# Antibody Fv variants against a bacterial C_GCAxxG_C_C family protein

The target was a bacterial C_GCAxxG_C_C family protein: MTDRVQTAVALRGEKGYNCAQAVLAAYADLFGLDEPTALKIAEGFGTGMGGMGETCGALTAAYMLVGLMNATGSPDKAVRADTYKKVRELTRAFKNETGATLCRELKGEGGRPVVPCPVCIATAARLFEETMNRAGKAAKIKSID

The starting Fv, with its heavy chain (HC) and light chain (LC) each numbered sequentially, was: VH: QVQLQQPGTDLVKPGASVKLSCKASGYTYKVQDIHWVKQRPGQGLEWIGNIVLYYGIKNQNEKFKNKATLTVDKSSSTAYMHLSSLTSEDSAVYYCAIQRRGLAYWGQGTTLTVSS VL: DIVMTQSQKFMSTSVGDRVSVTCKASQNIKNNVAWYQQKPGQSPKALIYSASKRYSGVPDRFTGSGSGTDFTLTISDVQSEDLTEYFCEQDYDKTSTFGGGTKLEIK

This is the structural model for those sequences.
């Protein structure tokens, strides 16, 4: 695991952040987002959106990070289409690696989850890093041509 | 279907070490949570620990912390359990199992015999 | 460590009967119990998770119940293939423990 992936896991386990807060806060500074604001934004996405068991909070935080990386801060149809493509690819990879995207399916109904929370956090954070790295590689290849 | 492939038997001498394998295949995920369970002849089931494939995130029964070391090979979806300083007390069947909701899928087990 | 106690090592029953295998936890574990069946020479087979939920393919004559500390696996209309060994397991925290097992025998 990279340093930031380990940080995301530790923020959940050591500081009591929810899964969305842990992932968002671990990368917030790269995008000029202060940690208190990151925690506020991500607060409602814990335990599958307010405890409803919907989309995994770690995964939705990865979506927020894709937006911070990729969007311009103004509506742009071409940029939005590219952002959505990155989100879909990240989501497909997450589902392929963990088996689900819904918190209720990842946790299951027993005490031990189907996919442990640290694993969901590590996977979402890593897949975001890989998305960011591919964006950097694509820019580098384009500049050479 | 999910399959957990374990070697059928292993025969070792006291004082030696052994590395038992558990390979996940079929309908599996990159981050499968693999559990190890010991069963001595005619006795019950004893949880050793778990390790998540790829990341190597693990928890272990304190009883086994000086006996068993759990590792993973990221590239082959294989979990390993290294057993050290073998004695006759280590003669058992060792199962691996996949955690989904509970220990849903079990390997056929490796029968380890520690004999002078 | 959470201790799981199956107080009866052996139980006698007959085909067609109803039998209940009990499991007691040393502390409140909510519904965090699974049940497994093991036939001689075979690996364990998952029956019940979350105290009462059946795995796919498990006959509905197997019923799990209980919460807190006291858990029960009930087999209605016992079949000859059910005359084997049953284990409970707690999965309340990061670790796990099994009960000692209960072997069902023909009466």
């Amino acid at each position: 695991m990279t340093d930031r992936v380990q940080t995301a896991v530790a923020l959940r386990g050591e500081k009591g952040y929810n899964c969305a807060q842990a992932v968002l806060a671990a990368y917030a500074d790269l995008f000029g987002l202060d940690e208190p604001t990151a925690l506020k934004i991500a607060e409602g996405f814990g335990t599958g959106m307010g405890g409803m068991g919907e989309t995994c909070g770690a995964l939705t935080a990865a979506y927020m990070l894709v937006g911070l990386m990729n969007a311009t801060g103004s509506p742009d149809k071409a940029v939005r289409a590219d952002t959505y493509k990155k989100v879909r690819e990240l989501t497909r990879a997450f589902k392929n690696e963990t088996g689900a995207t819904l918190c209720r399916e990842l946790k299951g109904e027993g005490g031990r989850p189907v996919v442990p929370c640290p694993v969901c956090i590590a996977t979402a954070a890593r897949l975001f890093e890989e998305t960011m790295n591919r964006a950097g590689k694509a820019a580098k290849i384009k500049s050479i041509d | 279907q999910v399959q957990l492939q374990q070697p059928g038997t292993d025969l070792v001498k006291p004082g030696a070490s052994v590395k038992l394998s558990c390979k996940a295949s079929g309908y599996t995920y990159k981050v499968q949570d693999i559990h190890w369970v010991k069963q001595r002849p005619g006795q019950g089931l004893e949880w050793i620990g778990n390790i998540v494939l790829y990341y190597g995130i693990k928890n272990q029964n304190e009883k086994f912390k000086n006996k068993a070391t759990l590792t993973v090979d990221k590239s082959s979806s294989t979990a390993y359990m290294h057993l050290s300083s073998l004695t006759s007390e280590d003669s058992a069947v060792y199962y691996c199992a996949i955690q989904r909701r509970g220990l849903a899928y079990w390997g056929q087990g490796t029968t380890l015999t520690v004999s002078s | 460590d959470i201790v799981m106690t199956q107080s009866q090592k052996f139980m006698s029953t007959s085909v067609g009967d109803r039998v209940s295998v009990t499991c007691k936890a040393s502390q409140n574990i909510k519904n965090n119990v699974a049940w497994y069946q093991q036939k001689p020479g075979q690996s364990p087979k998952a029956l019940i998770y979350s105290a009462s939920k059946r795995y796919s393919g498990v006959p509905d004559r197997f019923t799990g119940s209980g919460s807190g500390t006291d858990f029960t696996l009930t087999i209605s209309d016992v079949q000859s293939e059910d005359l084997t060994e049953y284990f409970c397991e707690q999965d309340y925290d990061k670790t796990s423990t099994f009960g000692g097992g209960t072997k069902l025998e023909i009466k």

All structures and outcomes described here were predicted by computation, and none was measured.

Round 1. The replacement of D to S at position 93, in LC CDR3, left predicted affinity about the same. LC D93 had only grazed target R112, and the serine made no lasting contact, so the carboxylate appeared dispensable. HC Q99 gained a hydrogen bond to the backbone of target P113, but the starting design remained the running best.

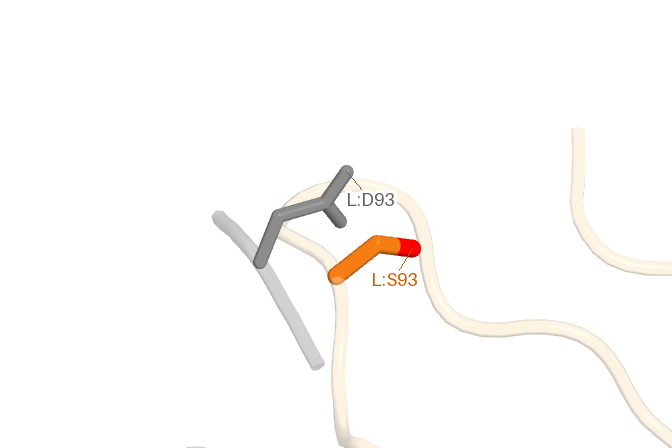
D to S at LC position 93, with no target residue close enough to draw; close-ups show old side chains in gray, new ones in orange and target residues in blue. Dashes in these pictures mark polar contacts in a single prediction; the discussion ignores those that don't recur across predictions.

Round 2. Three HC replacements were combined: Y to D at position 29 and V to Y at position 31 in CDR1, and Y to H at position 55 in CDR2. The variant was predicted to bind much more weakly. HC Y29 and V31 had covered target E97, T98, G99 and V119, while HC Y55 had packed against target M1, V119, A122 and T123 and hydrogen-bonded to T123 and R126. The variant could not be placed reliably, and no single replacement could be blamed.

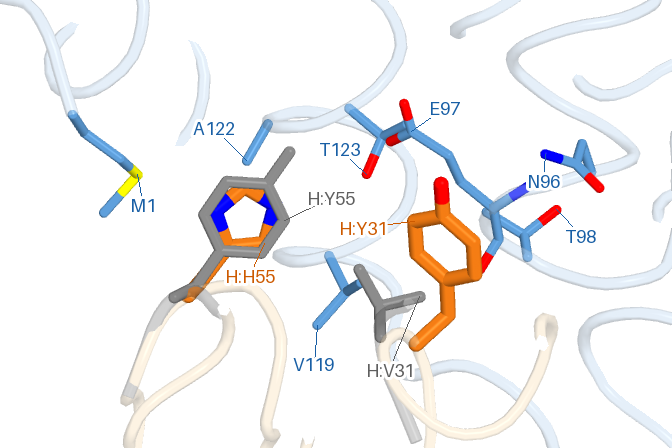
V to Y at HC position 31 and Y to H at HC position 55, overlaid on the earlier pose beside target E97, T98, V119 and T123.

Round 3. On its own, Y to M at position 29 in HC CDR1 was expected to reduce affinity sharply. The tyrosine had lain against target E97, T98 and G99, where a helix gives way to a loop. No dependable pose emerged with methionine, suggesting that a flexible hydrophobic chain could not substitute for the broad ring.

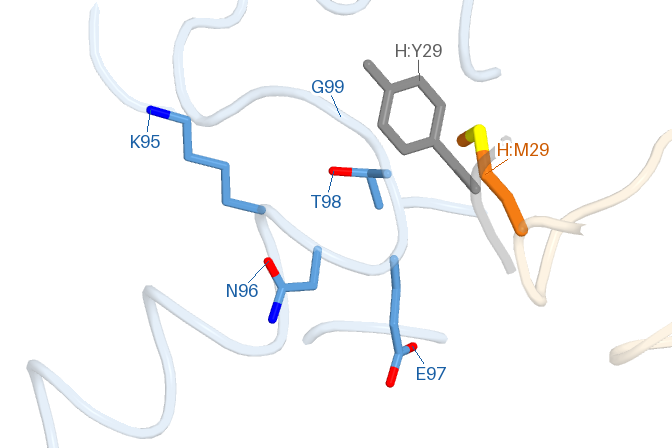
Y to M at HC position 29, with target K95 through G99.

Round 4. This round joined D to W at position 33 in HC CDR1, R to H at position 101 in HC CDR3, and S to N at position 50 in LC CDR2. Predicted affinity was far lower. The original residues had made only glancing contacts: HC D33 with target P116, HC R101 with target G108 and V114, and LC S50 with target E109 and G110. The tryptophan may have crowded the interface, but an uncertain pose left the cause open.

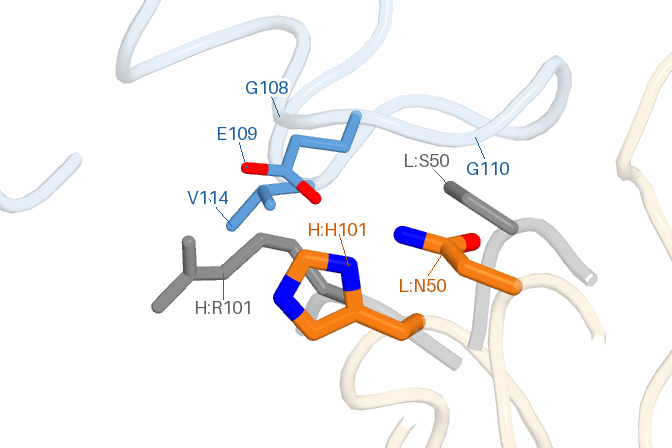
R to H at HC position 101 and S to N at LC position 50, with target G108, E109, G110 and V114.

Round 5. With V to D at position 52 in HC CDR2, the Fv was predicted to bind about as well as before. Aspartate rested against target V119 just as valine had, and HC Q99 and R100 gained hydrogen bonds to the backbones of target P113 and T98, respectively. The position seemed to tolerate a small charged residue, but the replacement was not kept.

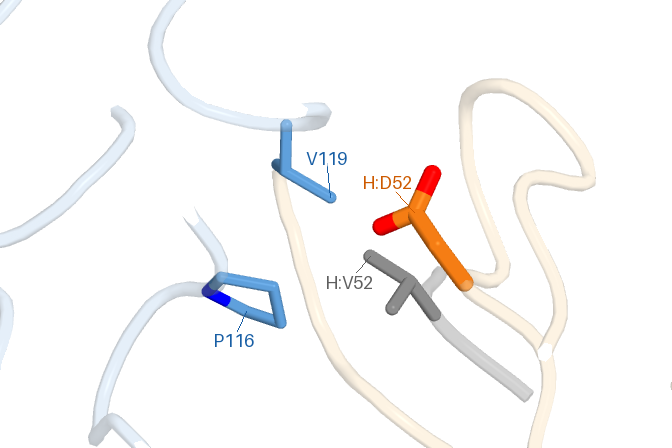
V to D at HC position 52, with target P116 and V119.

Round 6. Together, Y to D at HC position 55, N to S at position 32 in LC CDR1, and S to H at LC position 50 were predicted to weaken binding greatly. They removed the ring lying against the target helix around T123 and the amide hydrogen-bonded to the backbone of target G111, whereas LC S50 had contributed little contact. No reliable pose was found. As in round 2, losing HC Y55 was a plausible cause but was not isolated.

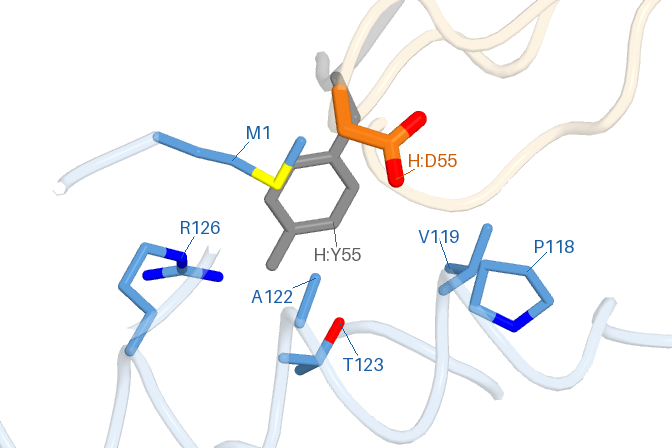
Y to D at HC position 55, overlaid on the earlier pose beside target M1, V119, A122, T123 and R126.

Round 7. After D to Q at position 91 in LC CDR3, the design was predicted to bind far worse. LC D91 had packed against target R112 and shared a backbone-to-backbone hydrogen bond with it. Glutamine merely brushed target G111 and R112, and HC H35 also lost its packing on that arginine. The replacement probably disturbed the site that both chains formed around it.

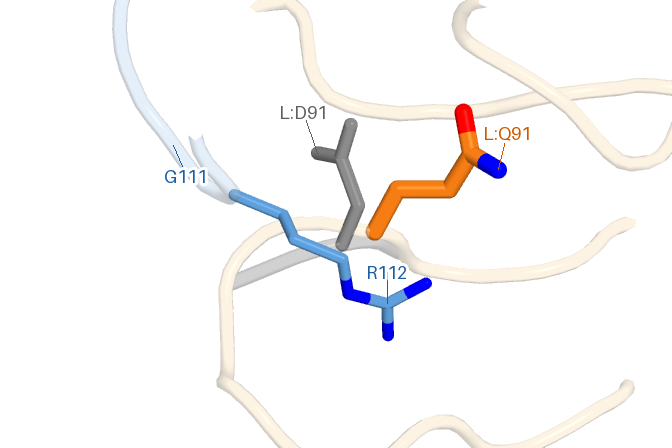
D to Q at LC position 91, with target G111 and R112.

Round 8. The replacements were D to E at HC position 33, R to P at position 100 in HC CDR3, and D to E at LC position 91. Predicted affinity was lower. HC E33 stayed marginal to target P116, and HC P100 lost the arginine's faint contacts. LC E91 kept the backbone hydrogen bond to target R112 but not the packing. LC Y92 and D93 gained hydrogen bonds to that arginine, which apparently did not offset the loss of its packing with HC H35, its bond with HC Q99, and the contact between HC V52 and target V119.

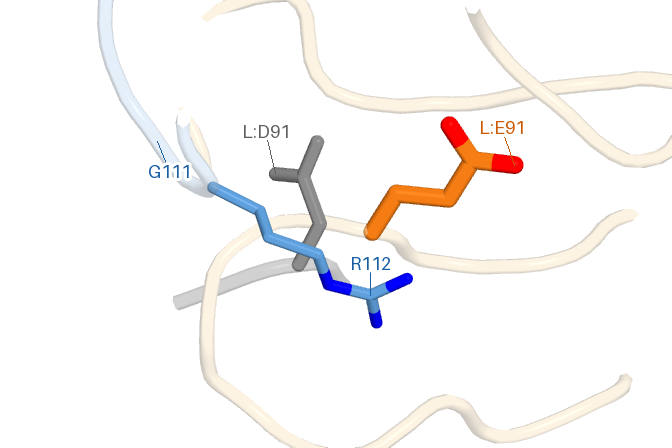
D to E at LC position 91, with target G111 and R112.

Round 9. The variant with G to I at position 102 in HC CDR3 was predicted to bind much more weakly. Neither residue touched the target consistently, so the contacts did not explain the result. The starting design was still the running best.

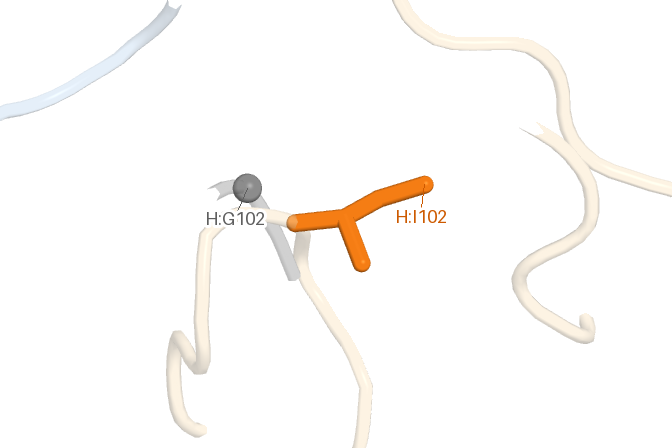
G to I at HC position 102, with no target residue near enough to draw.

Round 10. The combination of V to D at HC position 52, D to L at LC position 91, and D to S at LC position 93 was predicted to bind more tightly. LC L91 preserved both the packing and the backbone hydrogen bond with target R112, which neither glutamine nor glutamate had managed. HC D52 still met target V119, and LC S93 had no stable contact. Elsewhere, HC D33 settled against target P116 and LC N31 hydrogen-bonded to target E109. The other two replacements had each been neutral, making leucine a likely contributor, although it was never tested alone. All three were carried forward in the new running best.

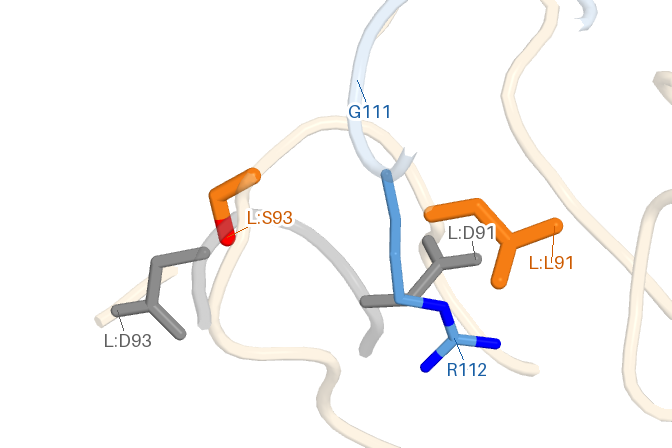
D to L at LC position 91 and D to S at LC position 93, with target G111 and R112.

Round 11. Introducing Y to H at position 54 in HC CDR2, S to G at LC position 50, and Y to F at position 92 in LC CDR3 was expected to reduce affinity. HC H54 retained little of the tyrosine's packing on target R126. LC G50 exchanged a hydrogen bond to target E109 for a backbone bond with target G110, and LC F92 lost light contacts with target G111 and R112. Target E97 also lost its salt bridge with HC K30 and its packing with HC Y29. New contacts from HC I57 and R101 apparently did not compensate.

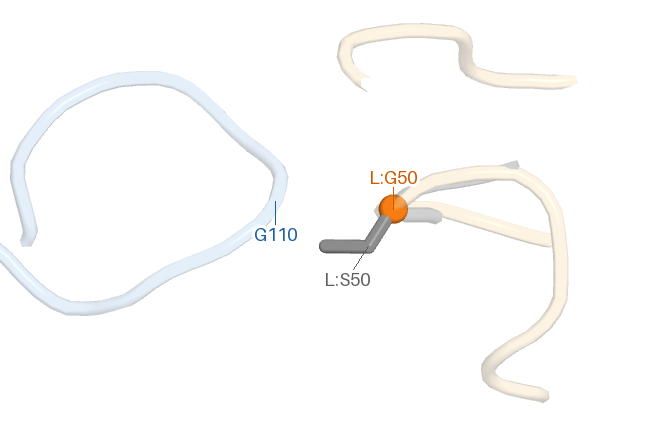
S to G at LC position 50 beside target G110, with the old binder overlaid on the new pose.

Round 12. The single replacement of D to Y at HC position 33 was predicted to weaken binding. Tyrosine kept the packing on target P116 and also reached target V119, while HC V31 gained contact with target V115. These added contacts did not explain the decline, although the site may have preferred the small size or charge of aspartate.

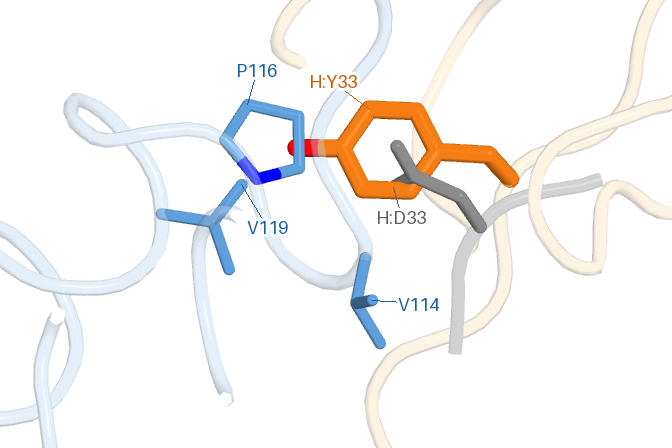
D to Y at HC position 33, with target V114, P116 and V119.

Round 13. With V to Y at HC position 31, D to N at HC position 33, and N to H at position 31 in LC CDR1, predicted affinity was much lower. HC Y31 lay against target V115, P116 and V119 but lacked valine's backbone hydrogen bond with target E97, and neither it nor HC Y29 packed on target T98. HC N33 lost contact with target P116, as did LC H31 with target E109. The larger ring may have drawn HC CDR1 away from the helix end, though the three effects could not be separated.

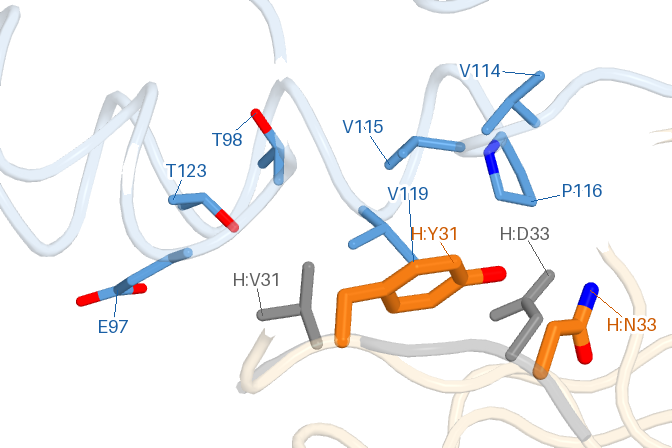
V to Y at HC position 31 and D to N at HC position 33, with target E97, T98, V115, P116 and V119.

Round 14. The Fv carrying I to A at position 57 in HC CDR2 was predicted to bind far worse. Isoleucine had covered a hydrophobic patch formed by target M1, P118 and V119, and the alanine variant had no trustworthy pose. A lone methyl group was probably too short to reach this surface.

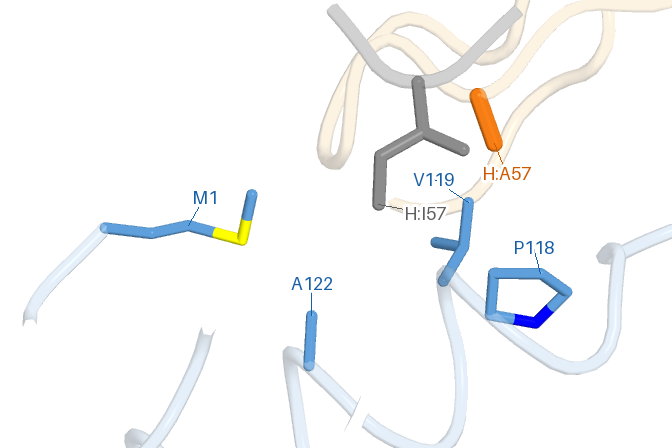
I to A at HC position 57, overlaid on the earlier pose beside target M1, P118, V119 and A122.

Round 15. Changing N to K at LC position 31 made little difference to predicted affinity. Lysine found no steady partner, and target E109 lost its hydrogen bonds from both LC N31 and LC S50, while HC R101 gained packing on target P113. Those bonds therefore seemed replaceable, and the round 10 design remained the running best.

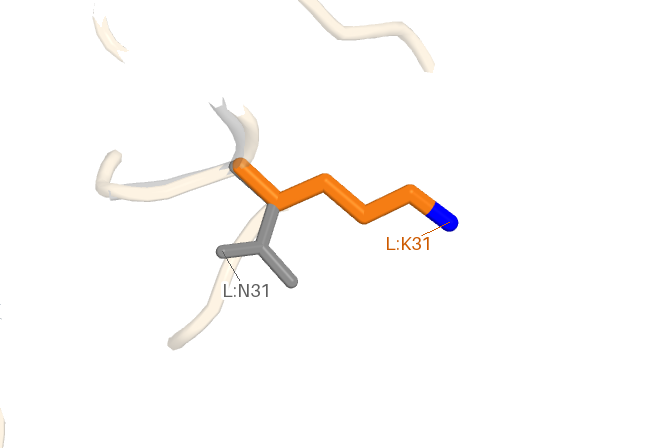
N to K at LC position 31, with the old binder overlaid on the new pose and no target residue close enough to draw.

Round 16. Following Y to F at HC position 54, predicted binding was essentially unchanged. Phenylalanine packed against target R126 as tyrosine had, and HC R101 gained a hydrogen bond to the backbone of target G110. The ring appeared sufficient without its hydroxyl, but the replacement was not adopted.

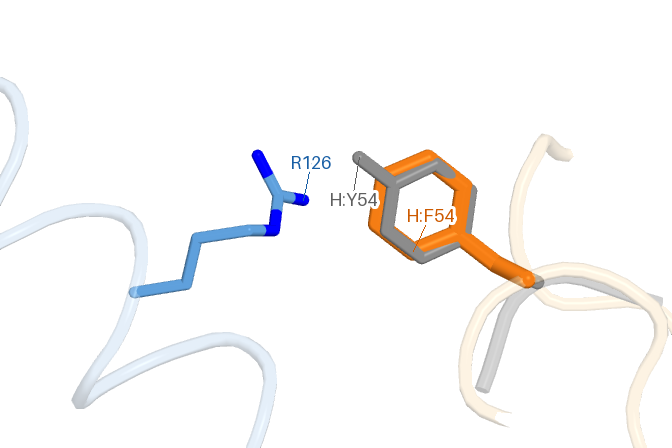
Y to F at HC position 54, with target R126.

Round 17. The replacement of G to I at HC position 102, now made on the round 10 design, was predicted to strengthen binding and was kept. Again, neither residue had a steady target contact. However, the framework residue HC W47 gained packing on target R112, LC L91 shifted its backbone hydrogen bond from target R112 to G111, and LC N31 lost its bond to target E109. The contrast with round 9 suggested an indirect reshaping of the arginine site that depended on the round 10 replacements.

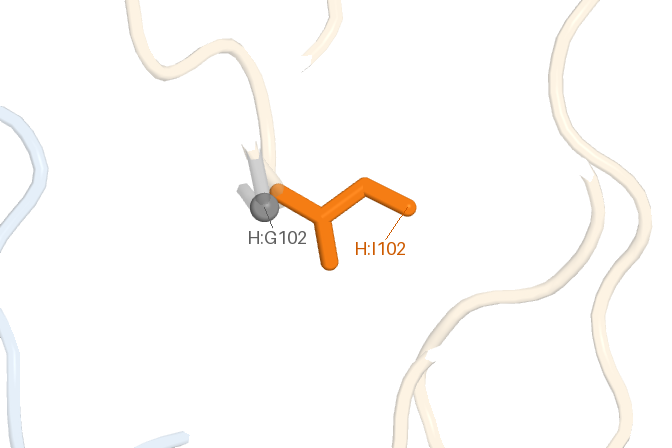
G to I at HC position 102, with no target residue within drawing range.

The round 17 design was the best overall and was predicted to bind much more tightly than the start, with a confidently modelled interface. It carried HC D52, HC I102, LC L91 and LC S93: VH: QVQLQQPGTDLVKPGASVKLSCKASGYTYKVQDIHWVKQRPGQGLEWIGNIDLYYGIKNQNEKFKNKATLTVDKSSSTAYMHLSSLTSEDSAVYYCAIQRRILAYWGQGTTLTVSS VL: DIVMTQSQKFMSTSVGDRVSVTCKASQNIKNNVAWYQQKPGQSPKALIYSASKRYSGVPDRFTGSGSGTDFTLTISDVQSEDLTEYFCEQLYSKTSTFGGGTKLEIK

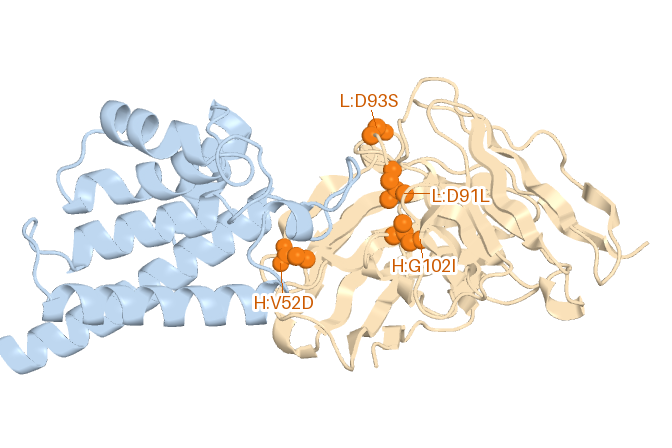
The final complex, with the target in pale blue, the binder in pale orange and side chains that differ from the start as orange spheres.

Overall, the predictions favored a binder that enclosed target R112, with a salt bridge from LC E89, hydrogen bonds from HC Q99 and LC S96, and packing from HC H35, W47 and L103. Nearby, LC K53 paired with target E109. Leucine at LC position 91 was present in both improved designs, whereas glutamine was strongly disfavored. Isoleucine at HC position 102 helped only alongside the round 10 replacements.

On the target's helices, the predictions favored tyrosine at HC position 29 against target E97 to G99, a substantial hydrophobic side chain at HC position 57 against target P118 and V119, and tyrosine or phenylalanine at HC position 54 against target R126. The best design also retained HC K30 and V31 at target E97, HC D33 at target P116, and HC Y55 at target T123. The clearest replacements to avoid here were methionine at HC position 29, tyrosine at HC position 33 and alanine at HC position 57. Enlarging HC V31 or replacing HC Y55 was also disfavored, although only combined replacements supported this.